Design review of a minibinder against a DUF6265 domain-containing protein

The target, from a DUF6265 domain-containing protein of Pseudomonadota: MRKLLLAAIALAALGAQARAAEPDINKLAWLSGCWQSDTGEAGSGENWGSLAGGTMLGAGRTVRQGKTVDFEFMQLRALDDGRLAFVAHPAGQPGATFPLLRISDVEAVFENRGHDFLQRVIYAREGAAKLRARIEGMRGGKMKVIEFPMSRVGCDQVKIITDYKIS

The starting minibinder, 63 residues long: ETETVTAEEFYDHLDLMQEVFDYVEENGIEFSDEIWEEIDDLLWPGNPDLSAEDAVRDFFRNR

Computed backbone of the complex, before any changes:
């Protein structure tokens, strides 16, 4: 019965390889597009490119008093060990890498316990049109949370001017 | 136990910290990293109306 043993071994090996996990980054395809801050000035928000080549690339910007006061380049990509990570390149600061802690169809949590302040970056969706981003960190025994609520917008749109052309 | 702020409140805090940094540098003062963290914690998020001079003065009065 060597033939049955060999067939069983081959099927088990093929089954194991066929069961290789779907990349976690596929659960973040919804993040693609442009997001305007719900609480900040026009132009504040995040823009994310489509998933391609196993990565997503993004940029964040904060506008205050009509000027860009902060920006950040960001990546979602696999580390050398295969885990998904959020990689931050904020303007004027050292970059940081936050490996995936947990992910679902509606939320991704990235964590770097070694990061001085703000150990977590979280992207959570509320339907197709709302993003509840936040960052979290422990300092002095208190959890500090900064919320970045955002709404999906067209990547070439200026919200204020759109209202003037409806009639 | 949990201190939640909006992005706008956070940027107000960063503006105050930058003002403190500028004040300290202009006056030839040098802070350790520990003192910078203590001042950051003191000002988060409840003191948006303090001047940098008052923030530094109040920090050392309360040590």
């Amino acid at each position: 019965m060597r033939k049955l043993l060999l067939a069983a071994i081959a099927l088990a090996a093929l089954g194991a390889q066929a069961r290789a996990a779907e990349p976690d980054i596929n659960k973040l395809a919804w993040l693609s597009g442009c997001w305007q801050s719900d609480t900040g000035e026009a132009g504040s928000g995040e823009n994310w490119g489509s998933l391609a080549g196993g990565t997503m690339l993004g940029a964040g910007r904060t506008v205050r008093q009509g000027k860009t006061v902060d920006f950040e380049f960001m990546q979602l990509r696999a580390l050398d060990d295969g885990r998904l990570a959020f990689v931050a390149h904020p303007a004027g600061q050292p970059g940081a890498t936050f490996p995936l802690l947990r992910i679902s169809d509606v939320e991704a949590v990235f964590e770097n316990r070694g990061h001085d302040f703000l150990q977590r970056v979280i992207y959570a969706r509320e339907g197709a049109a709302k993003l509840r981003a936040r960052i979290e960190g422990m300092r002095g025994g208190k959890m500090k949370v900064i919320e970045f609520p955002m709404s999906r917008v067209g990547c070439d749109q200026v919200k204020i001017i759109t209202d003037y052309k409806i009639s | 136990e949990t201190e939640t702020v909006t992005a706008e409140e956070f940027y107000d805090h960063l503006d105050l910290m930058q003002e403190v940094f500028d004040y300290v540098e202009e006056n030839g003062i040098e802070f350790s990293d520990e003192i910078w963290e203590e001042i950051d914690d003191l000002l988060w998020p409840g003191n948006p109306d303090l001047s940098a001079e008052d923030a530094v003065r109040d920090f050392f009065r309360n040590r």

All structures here, and the verdicts on binding drawn from them, are computed rather than measured.

The site centres on a target strand running from Lys142 to Phe148, with which the binder's first strand pairs through backbone hydrogen bonds. The binder's first helix sets Phe10 against target Ile146, brings Tyr11 to target Thr62 and Asp70, and offers Glu8, Asp12 and Asp15 to target Arg64. Acids on the second helix meet target Arg139 and Lys144, and binder Trp44 reaches in from the following loop. Each mutant is made from the best design so far, called the parent sequence.

The first mutant combines Val5Ile in the binder's strand with Phe10Lys in its first helix. Both original side chains rest on target Ile146, and the Val5 backbone pairs with target Val145 and Glu147. As long as both substitutions are included, the binder is predicted to underperform the parent sequence. The new residues keep those contacts, but binder Tyr11 loses its hydrogen bond to target Thr62. A charged lysine beside a hydrophobic residue is the likelier culprit, though this pair cannot prove it.

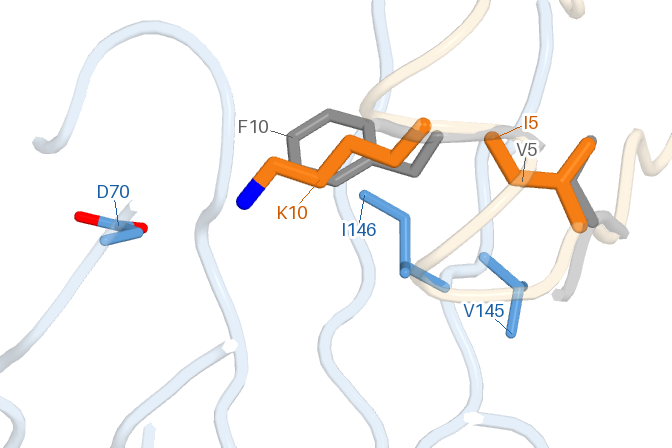
Val5Ile and Phe10Lys, with old side chains in gray, new ones in orange, and target Asp70, Val145 and Ile146 in blue. The close-ups each come from a single predicted structure, whose polar contacts are dashed; some don't hold up in repeat predictions, and the text doesn't count them.

Glu1Leu comes with Glu8Lys. Binder Glu1 makes a backbone hydrogen bond to target Met143, and Glu8 a salt bridge to target Arg64. Incorporating the pair is expected to reduce affinity. Leu1 keeps the backbone bond, while Lys8 finds no lasting partner. The cost probably comes from replacing an acid with a positive charge near the arginine.

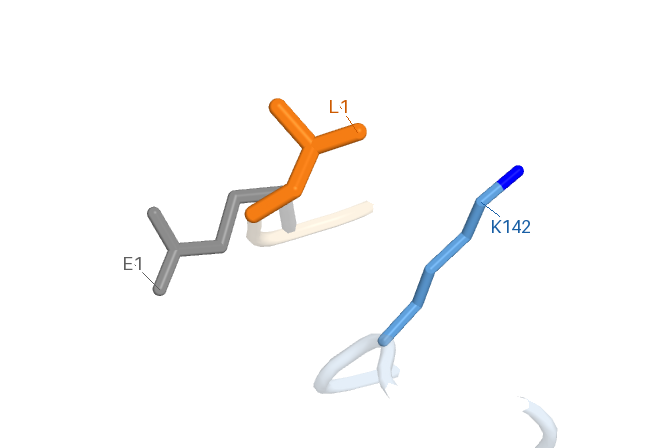
Glu1Leu beside target Lys142.

Glu37Met removes a second-helix acid that lies near a like charge, target Asp116. With this substitution, the modelled association seems to hold. Met37 only grazes target Arg139, and the repulsion it relieves was presumably minor. Like any mutant that merely ties, this one is not carried forward.

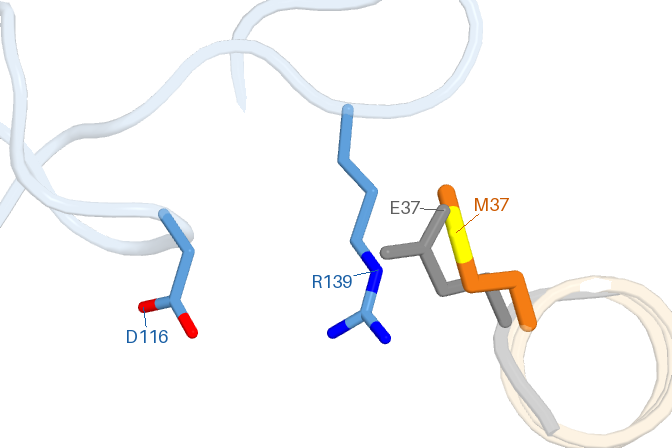
Glu37Met with target Asp116 and Arg139.

Glu1Gln neutralizes the side chain of the binder's first residue, whose backbone bonds to target Met143. The binder bearing it performs like the parent sequence in the prediction. The bond persists, as might be expected of a contact that uses no side chain.

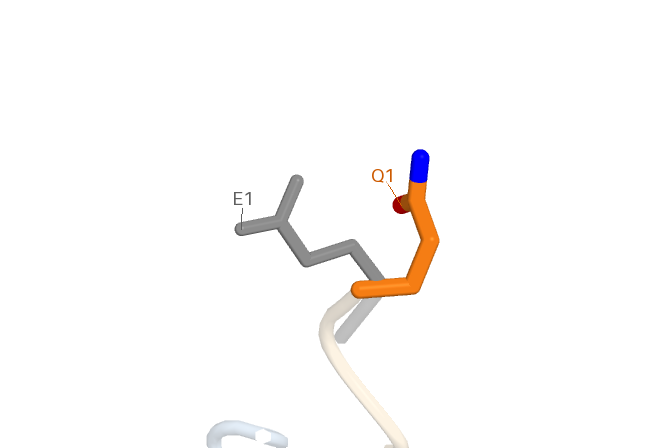
Glu1Gln, with no target residue near enough to be drawn.

Val5Ile is next paired with Ala7Gln. Binder Val5 lies on target Ile146, while Ala7, early in the first helix, touches target Phe148 and bonds to the backbone of target Glu147. With both included, predicted binding tracks the parent sequence closely. The old contacts remain, and Gln7 adds hydrogen bonds to target Ser37 and Thr62. These may only repay the cost of taking a flexible polar group out of water.

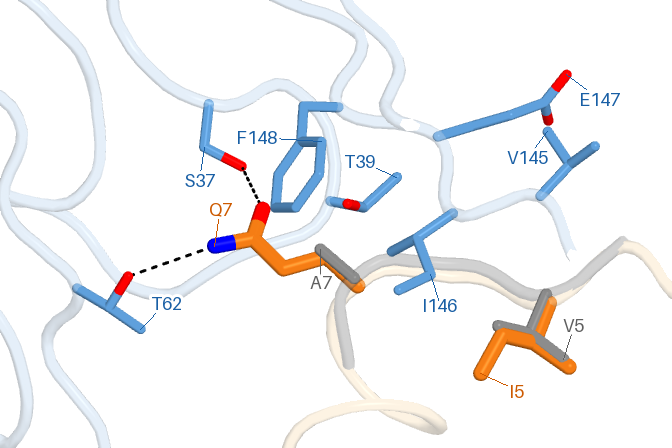
Ala7Gln and Val5Ile with target Ser37, Thr39, Thr62 and Val145 through Phe148.

Glu8Met replaces one of the binder's salt-bridge partners for target Arg64. Incorporating it is not expected to alter affinity. Met8 settles against target Gly40, and binder Tyr11 gains packing with target Asp70. The lost bridge appears dispensable when the replacement is neutral, perhaps because binder Asp12 and Asp15 still engage the arginine.

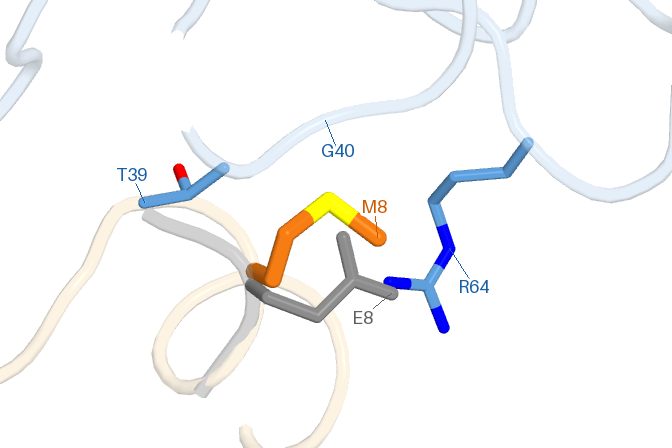
Glu8Met with target Thr39, Gly40 and Arg64.

Phe10Thr and Asp41Asn alter two helices at once. Binder Phe10 covers target Ile146, while Asp41 lies against target Arg139 and forms a salt bridge with target Lys144. With these substitutions, the computed association seems to deteriorate sharply. The binder can no longer be placed reliably, so there are no new contacts to read. Less hydrophobic cover, the missing charge or both could be responsible.

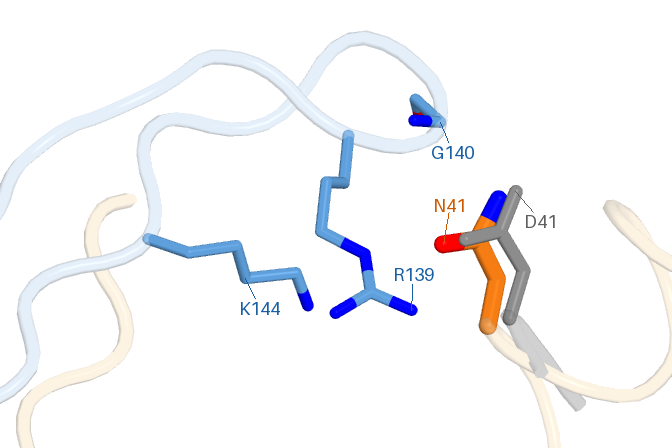
Asp41Asn with target Arg139, Gly140 and Lys144.

Trp44Phe shrinks the binder's loop aromatic, which touches target Phe117, Lys144 and Ile146. The binder bearing it is predicted to perform like the parent sequence. Phe44 reaches the same residues and also target Arg139. Binder Asp41 loses its packing on that arginine and its salt bridge to target Lys144, which pairs with binder Glu3 instead. The gains and losses may cancel.

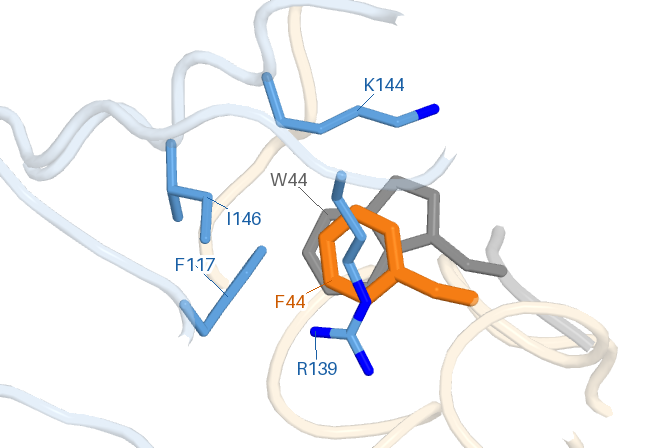
Trp44Phe with target Phe117, Arg139, Lys144 and Ile146.

Glu1Met puts a hydrophobic side chain on the residue that bonds to the backbone of target Met143. With it included, predicted binding stays close to that of the parent sequence. Met1 keeps the bond, and binder Glu3 gains a salt bridge to target Lys144 without evident benefit. The side chain at position 1 again seems to matter little.

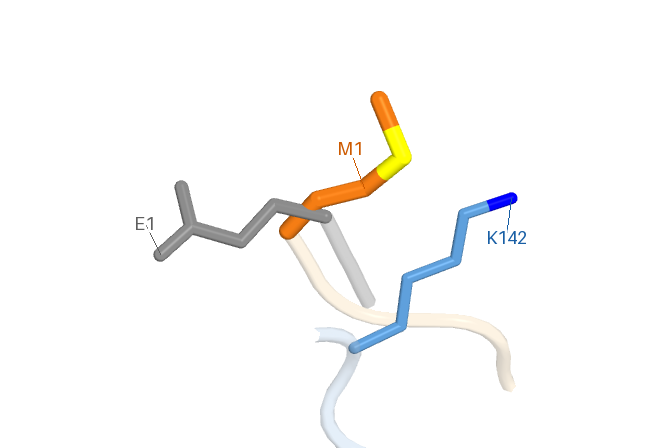
Glu1Met beside target Lys142.

Glu1Thr and Phe10Val change the binder residues that meet target Met143 and Ile146, respectively. Incorporating them is predicted to reduce affinity. No dependable arrangement of the complex emerges. Since position 1 has tolerated other residues, suspicion falls on Val10, which is smaller than phenylalanine and less suited to a helix.

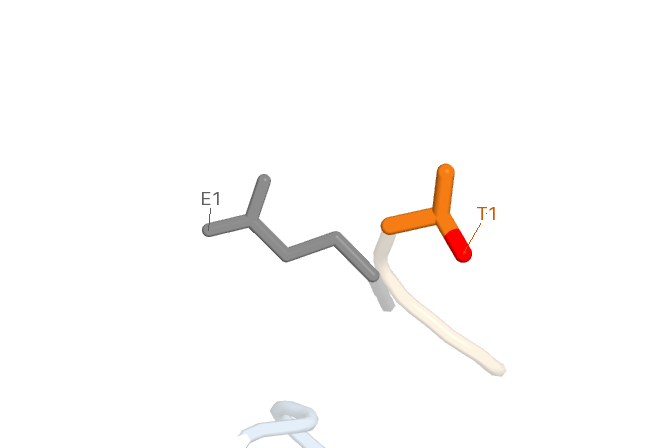
Glu1Thr, with no target residue close enough to appear.

Glu1Trp is combined with Tyr11Gly. Binder Glu1 bonds to the backbone of target Met143, while Tyr11 lies across target Thr62 and Arg64 and hydrogen bonds to Thr62 and Asp70. With this pair, the modelled association seems to weaken. The binder's position becomes uncertain. Glycine removes the tyrosine side chain and may loosen the helix, which is a plausible cause, although Trp1 is not tested separately.

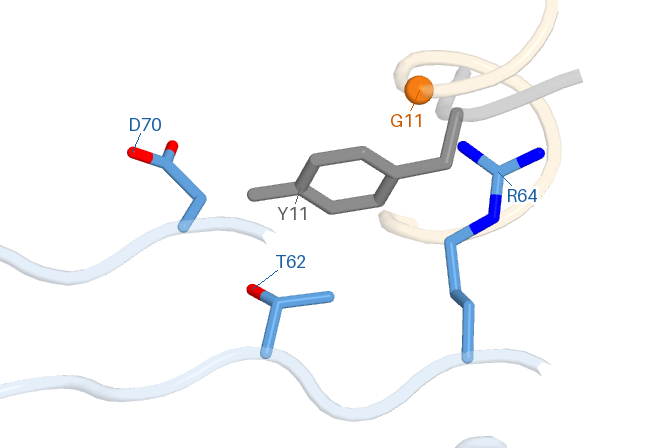
Tyr11Gly with target Thr62, Arg64 and Asp70.

Ala7Gly removes the binder methyl group that touches target Phe148. The binder bearing it outperforms the parent sequence in the prediction, and Gly7 is carried forward. The Phe148 contact goes, but the backbone bond to target Glu147 stays. Binder Glu8 now rests on target Thr39, and Tyr11 on target Asp70. Losing the methyl may let the helix seat more comfortably.

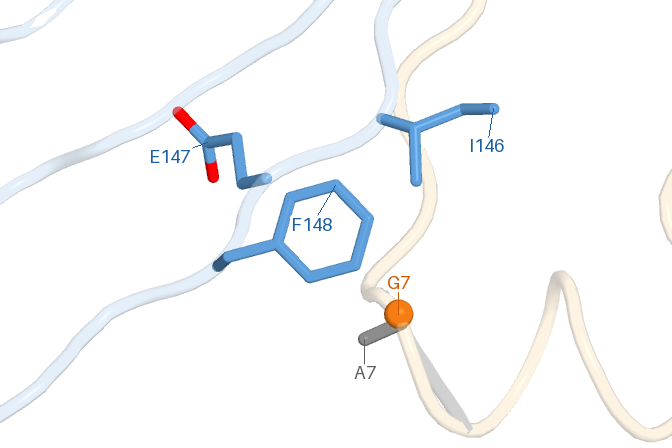
Ala7Gly with target Ile146, Glu147 and Phe148.

Tyr11Arg and Asp40Gln are made on the Gly7 parent sequence. There, binder Tyr11 contacts target Thr62, Arg64 and Asp70, and Asp40 forms a salt bridge with target Arg139. As long as both are included, the binder is expected to track the parent sequence closely. Arg11 lies along target Arg64 and forms a salt bridge with Asp70, while Gln40 hardly reaches Arg139. Binder Glu8 exchanges its Arg64 bridge for hydrogen bonds to target Thr39 and Gly40. The new polar contacts may offset those lost.

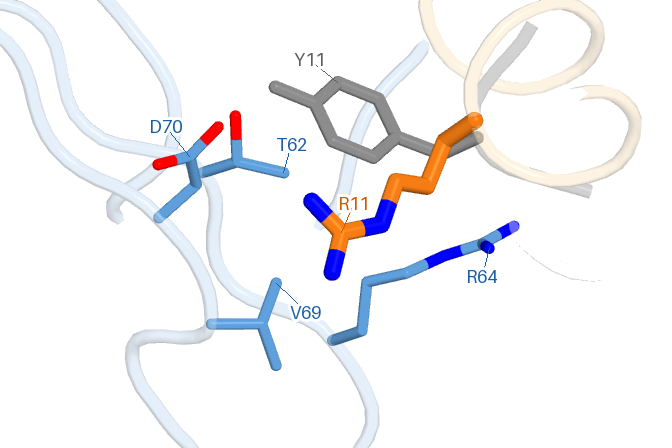
Tyr11Arg with target Thr62, Arg64, Val69 and Asp70.

Thr4Leu and Gly7Leu both fall along the target strand, where binder Thr4 touches Val145 and Glu147, and Gly7 bonds to the Glu147 backbone. Incorporating the two leucines is predicted to reduce affinity greatly. The model gives no trustworthy placement. A branched leucine at position 7 may crowd the junction of strand and helix, but glutamine was tolerated there, so size alone is no explanation, and Leu4 may share the blame.

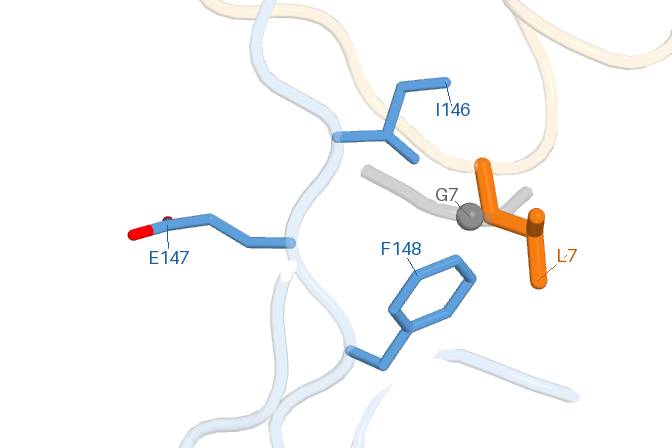
Gly7Leu with target Ile146, Glu147 and Phe148.

Phe10Tyr adds a hydroxyl to the binder ring on target Ile146, and Pro45Ala changes a loop residue with no persistent target contact. With both, the computed association seems to improve, and they join Gly7 in the parent sequence. Tyr10 stays on Ile146, Ala45 likewise finds no steady partner, and binder Asp40 gains packing against target Arg139. These small shifts do not clearly explain the gain, and neither substitution can be credited alone.

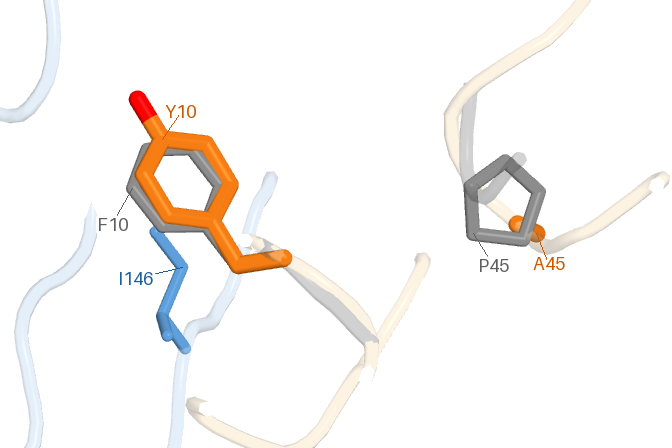
Phe10Tyr and Pro45Ala with target Ile146.

Asp41Glu lengthens the binder acid that now bridges to target Arg139 and Lys144. The binder bearing it is predicted to perform like the parent sequence. Glu41 keeps target Lys144 but trades Arg139 for Lys142, and binder Asp40 loses its packing on Arg139. This basic patch apparently offers an acid more than one equivalent pairing.

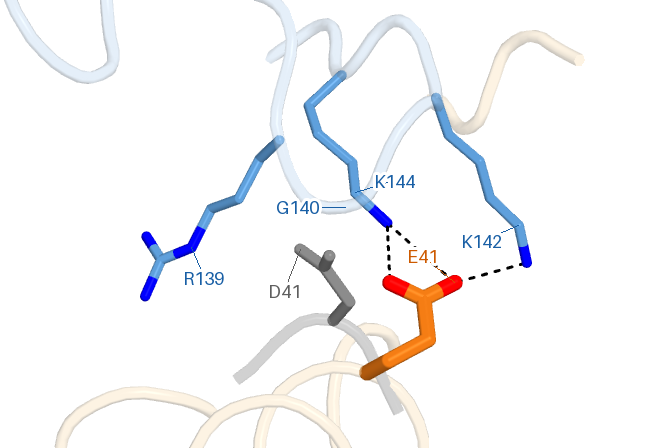
Asp41Glu with target Arg139, Gly140, Lys142 and Lys144.

Gly7Ala restores the methyl on the binder residue whose backbone bonds to target Glu147. As long as it is included, the binder is expected to underperform the parent sequence, so Gly7 stays. Ala7 touches target Phe148 again but here lacks the backbone bond. Binder Thr2 also loses contact with target Met143, and Glu3 its salt bridge to target Lys142. This supports the idea that alanine slightly alters how the binder seats.

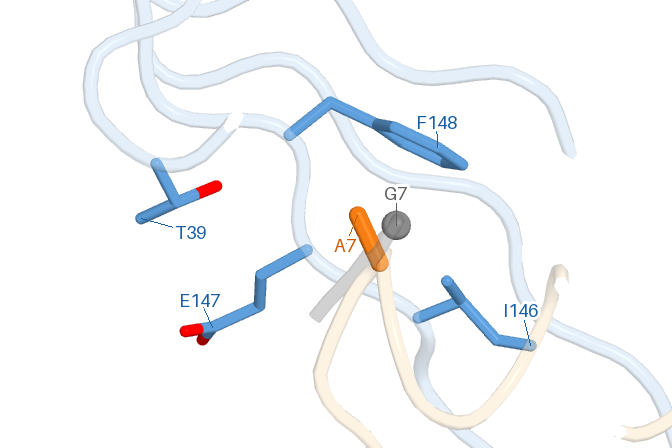
Gly7Ala with target Thr39, Ile146, Glu147 and Phe148.

Trp44Phe is now made alongside Gly7, Tyr10 and Ala45, where the tryptophan still touches target Phe117, Lys144 and Ile146. Incorporating it is predicted to boost affinity, and it is kept. Phe44 gives up Phe117 but holds the other two, while binder Asp41 gains packing against target Arg139 and Lys144. The same substitution was neutral earlier, when Asp41 lost contacts. The smaller ring may therefore help only when the surrounding sequence lets that acid settle in.

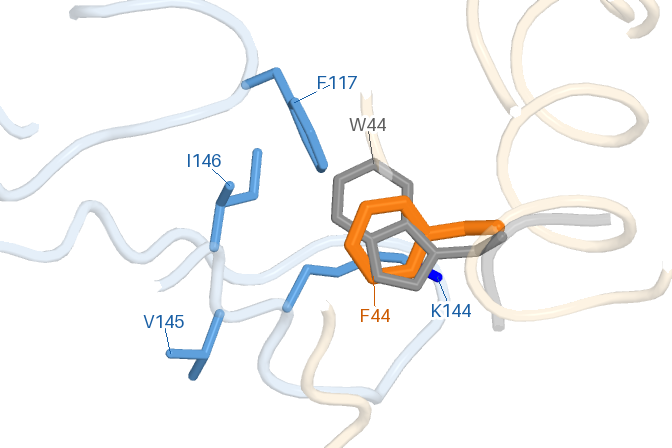
Trp44Phe with target Phe117, Lys144, Val145 and Ile146.

Val5Ile on its own enlarges the binder strand residue that rests on target Ile146 and pairs with Val145 and Glu147. With it, the modelled association seems to hold, and Val5 is retained. Ile5 keeps the backbone bonds but no longer lies against Ile146. This tolerance suggests that Phe10Lys caused the loss in the first mutant, although the parent sequence has since changed.

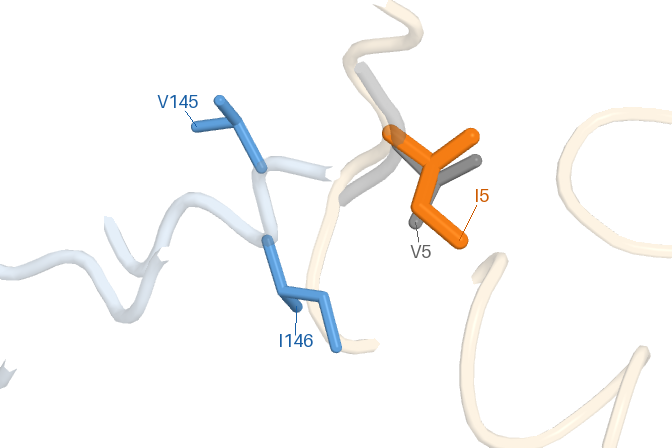
Val5Ile with target Val145 and Ile146.

The best design overall carries Ala7Gly, Phe10Tyr, Trp44Phe and Pro45Ala. It is predicted to bind far better than the starting design, and its interface is modelled with confidence.

Its sequence: ETETVTGEEYYDHLDLMQEVFDYVEENGIEFSDEIWEEIDDLLFAGNPDLSAEDAVRDFFRNR

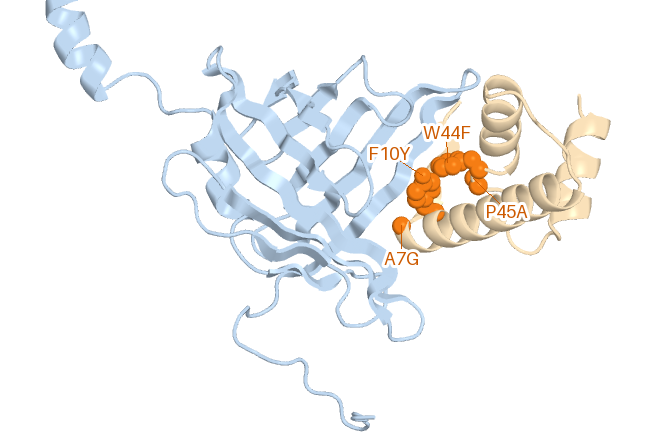
The final complex, with the target in pale blue, the binder in pale orange and the side chains that differ from the start as orange spheres.

The predictions favor a binder that pairs its backbone with target Met143, Val145 and Glu147 through positions 1, 3, 5 and 7. Position 1 accepts varied side chains, and position 5 takes valine or isoleucine. Position 7 does best with glycine, which beats alanine in both directions of the exchange despite touching less of the target. Around target Ile146, the favored residues are aromatics at binder positions 10 and 44, with Tyr10 and Phe44, accompanied by Ala45, the best combination tried.

The predicted polar interface is more forgiving. Binder position 11 suits a large side chain able to bond with target Asp70, either tyrosine or, in the one pairing tried, arginine. Acids at binder positions 8, 12 and 15 serve target Arg64, and those at 40 and 41 serve target Arg139 and Lys144, though not every salt bridge is needed. The changes to avoid are lysine at 8, lysine or a small branched residue at 10, glycine at 11, and leucines at 4 and 7 together, with asparagine at 41 also suspect. Each of those warnings comes from a double mutant, so the blame on any single residue remains an inference.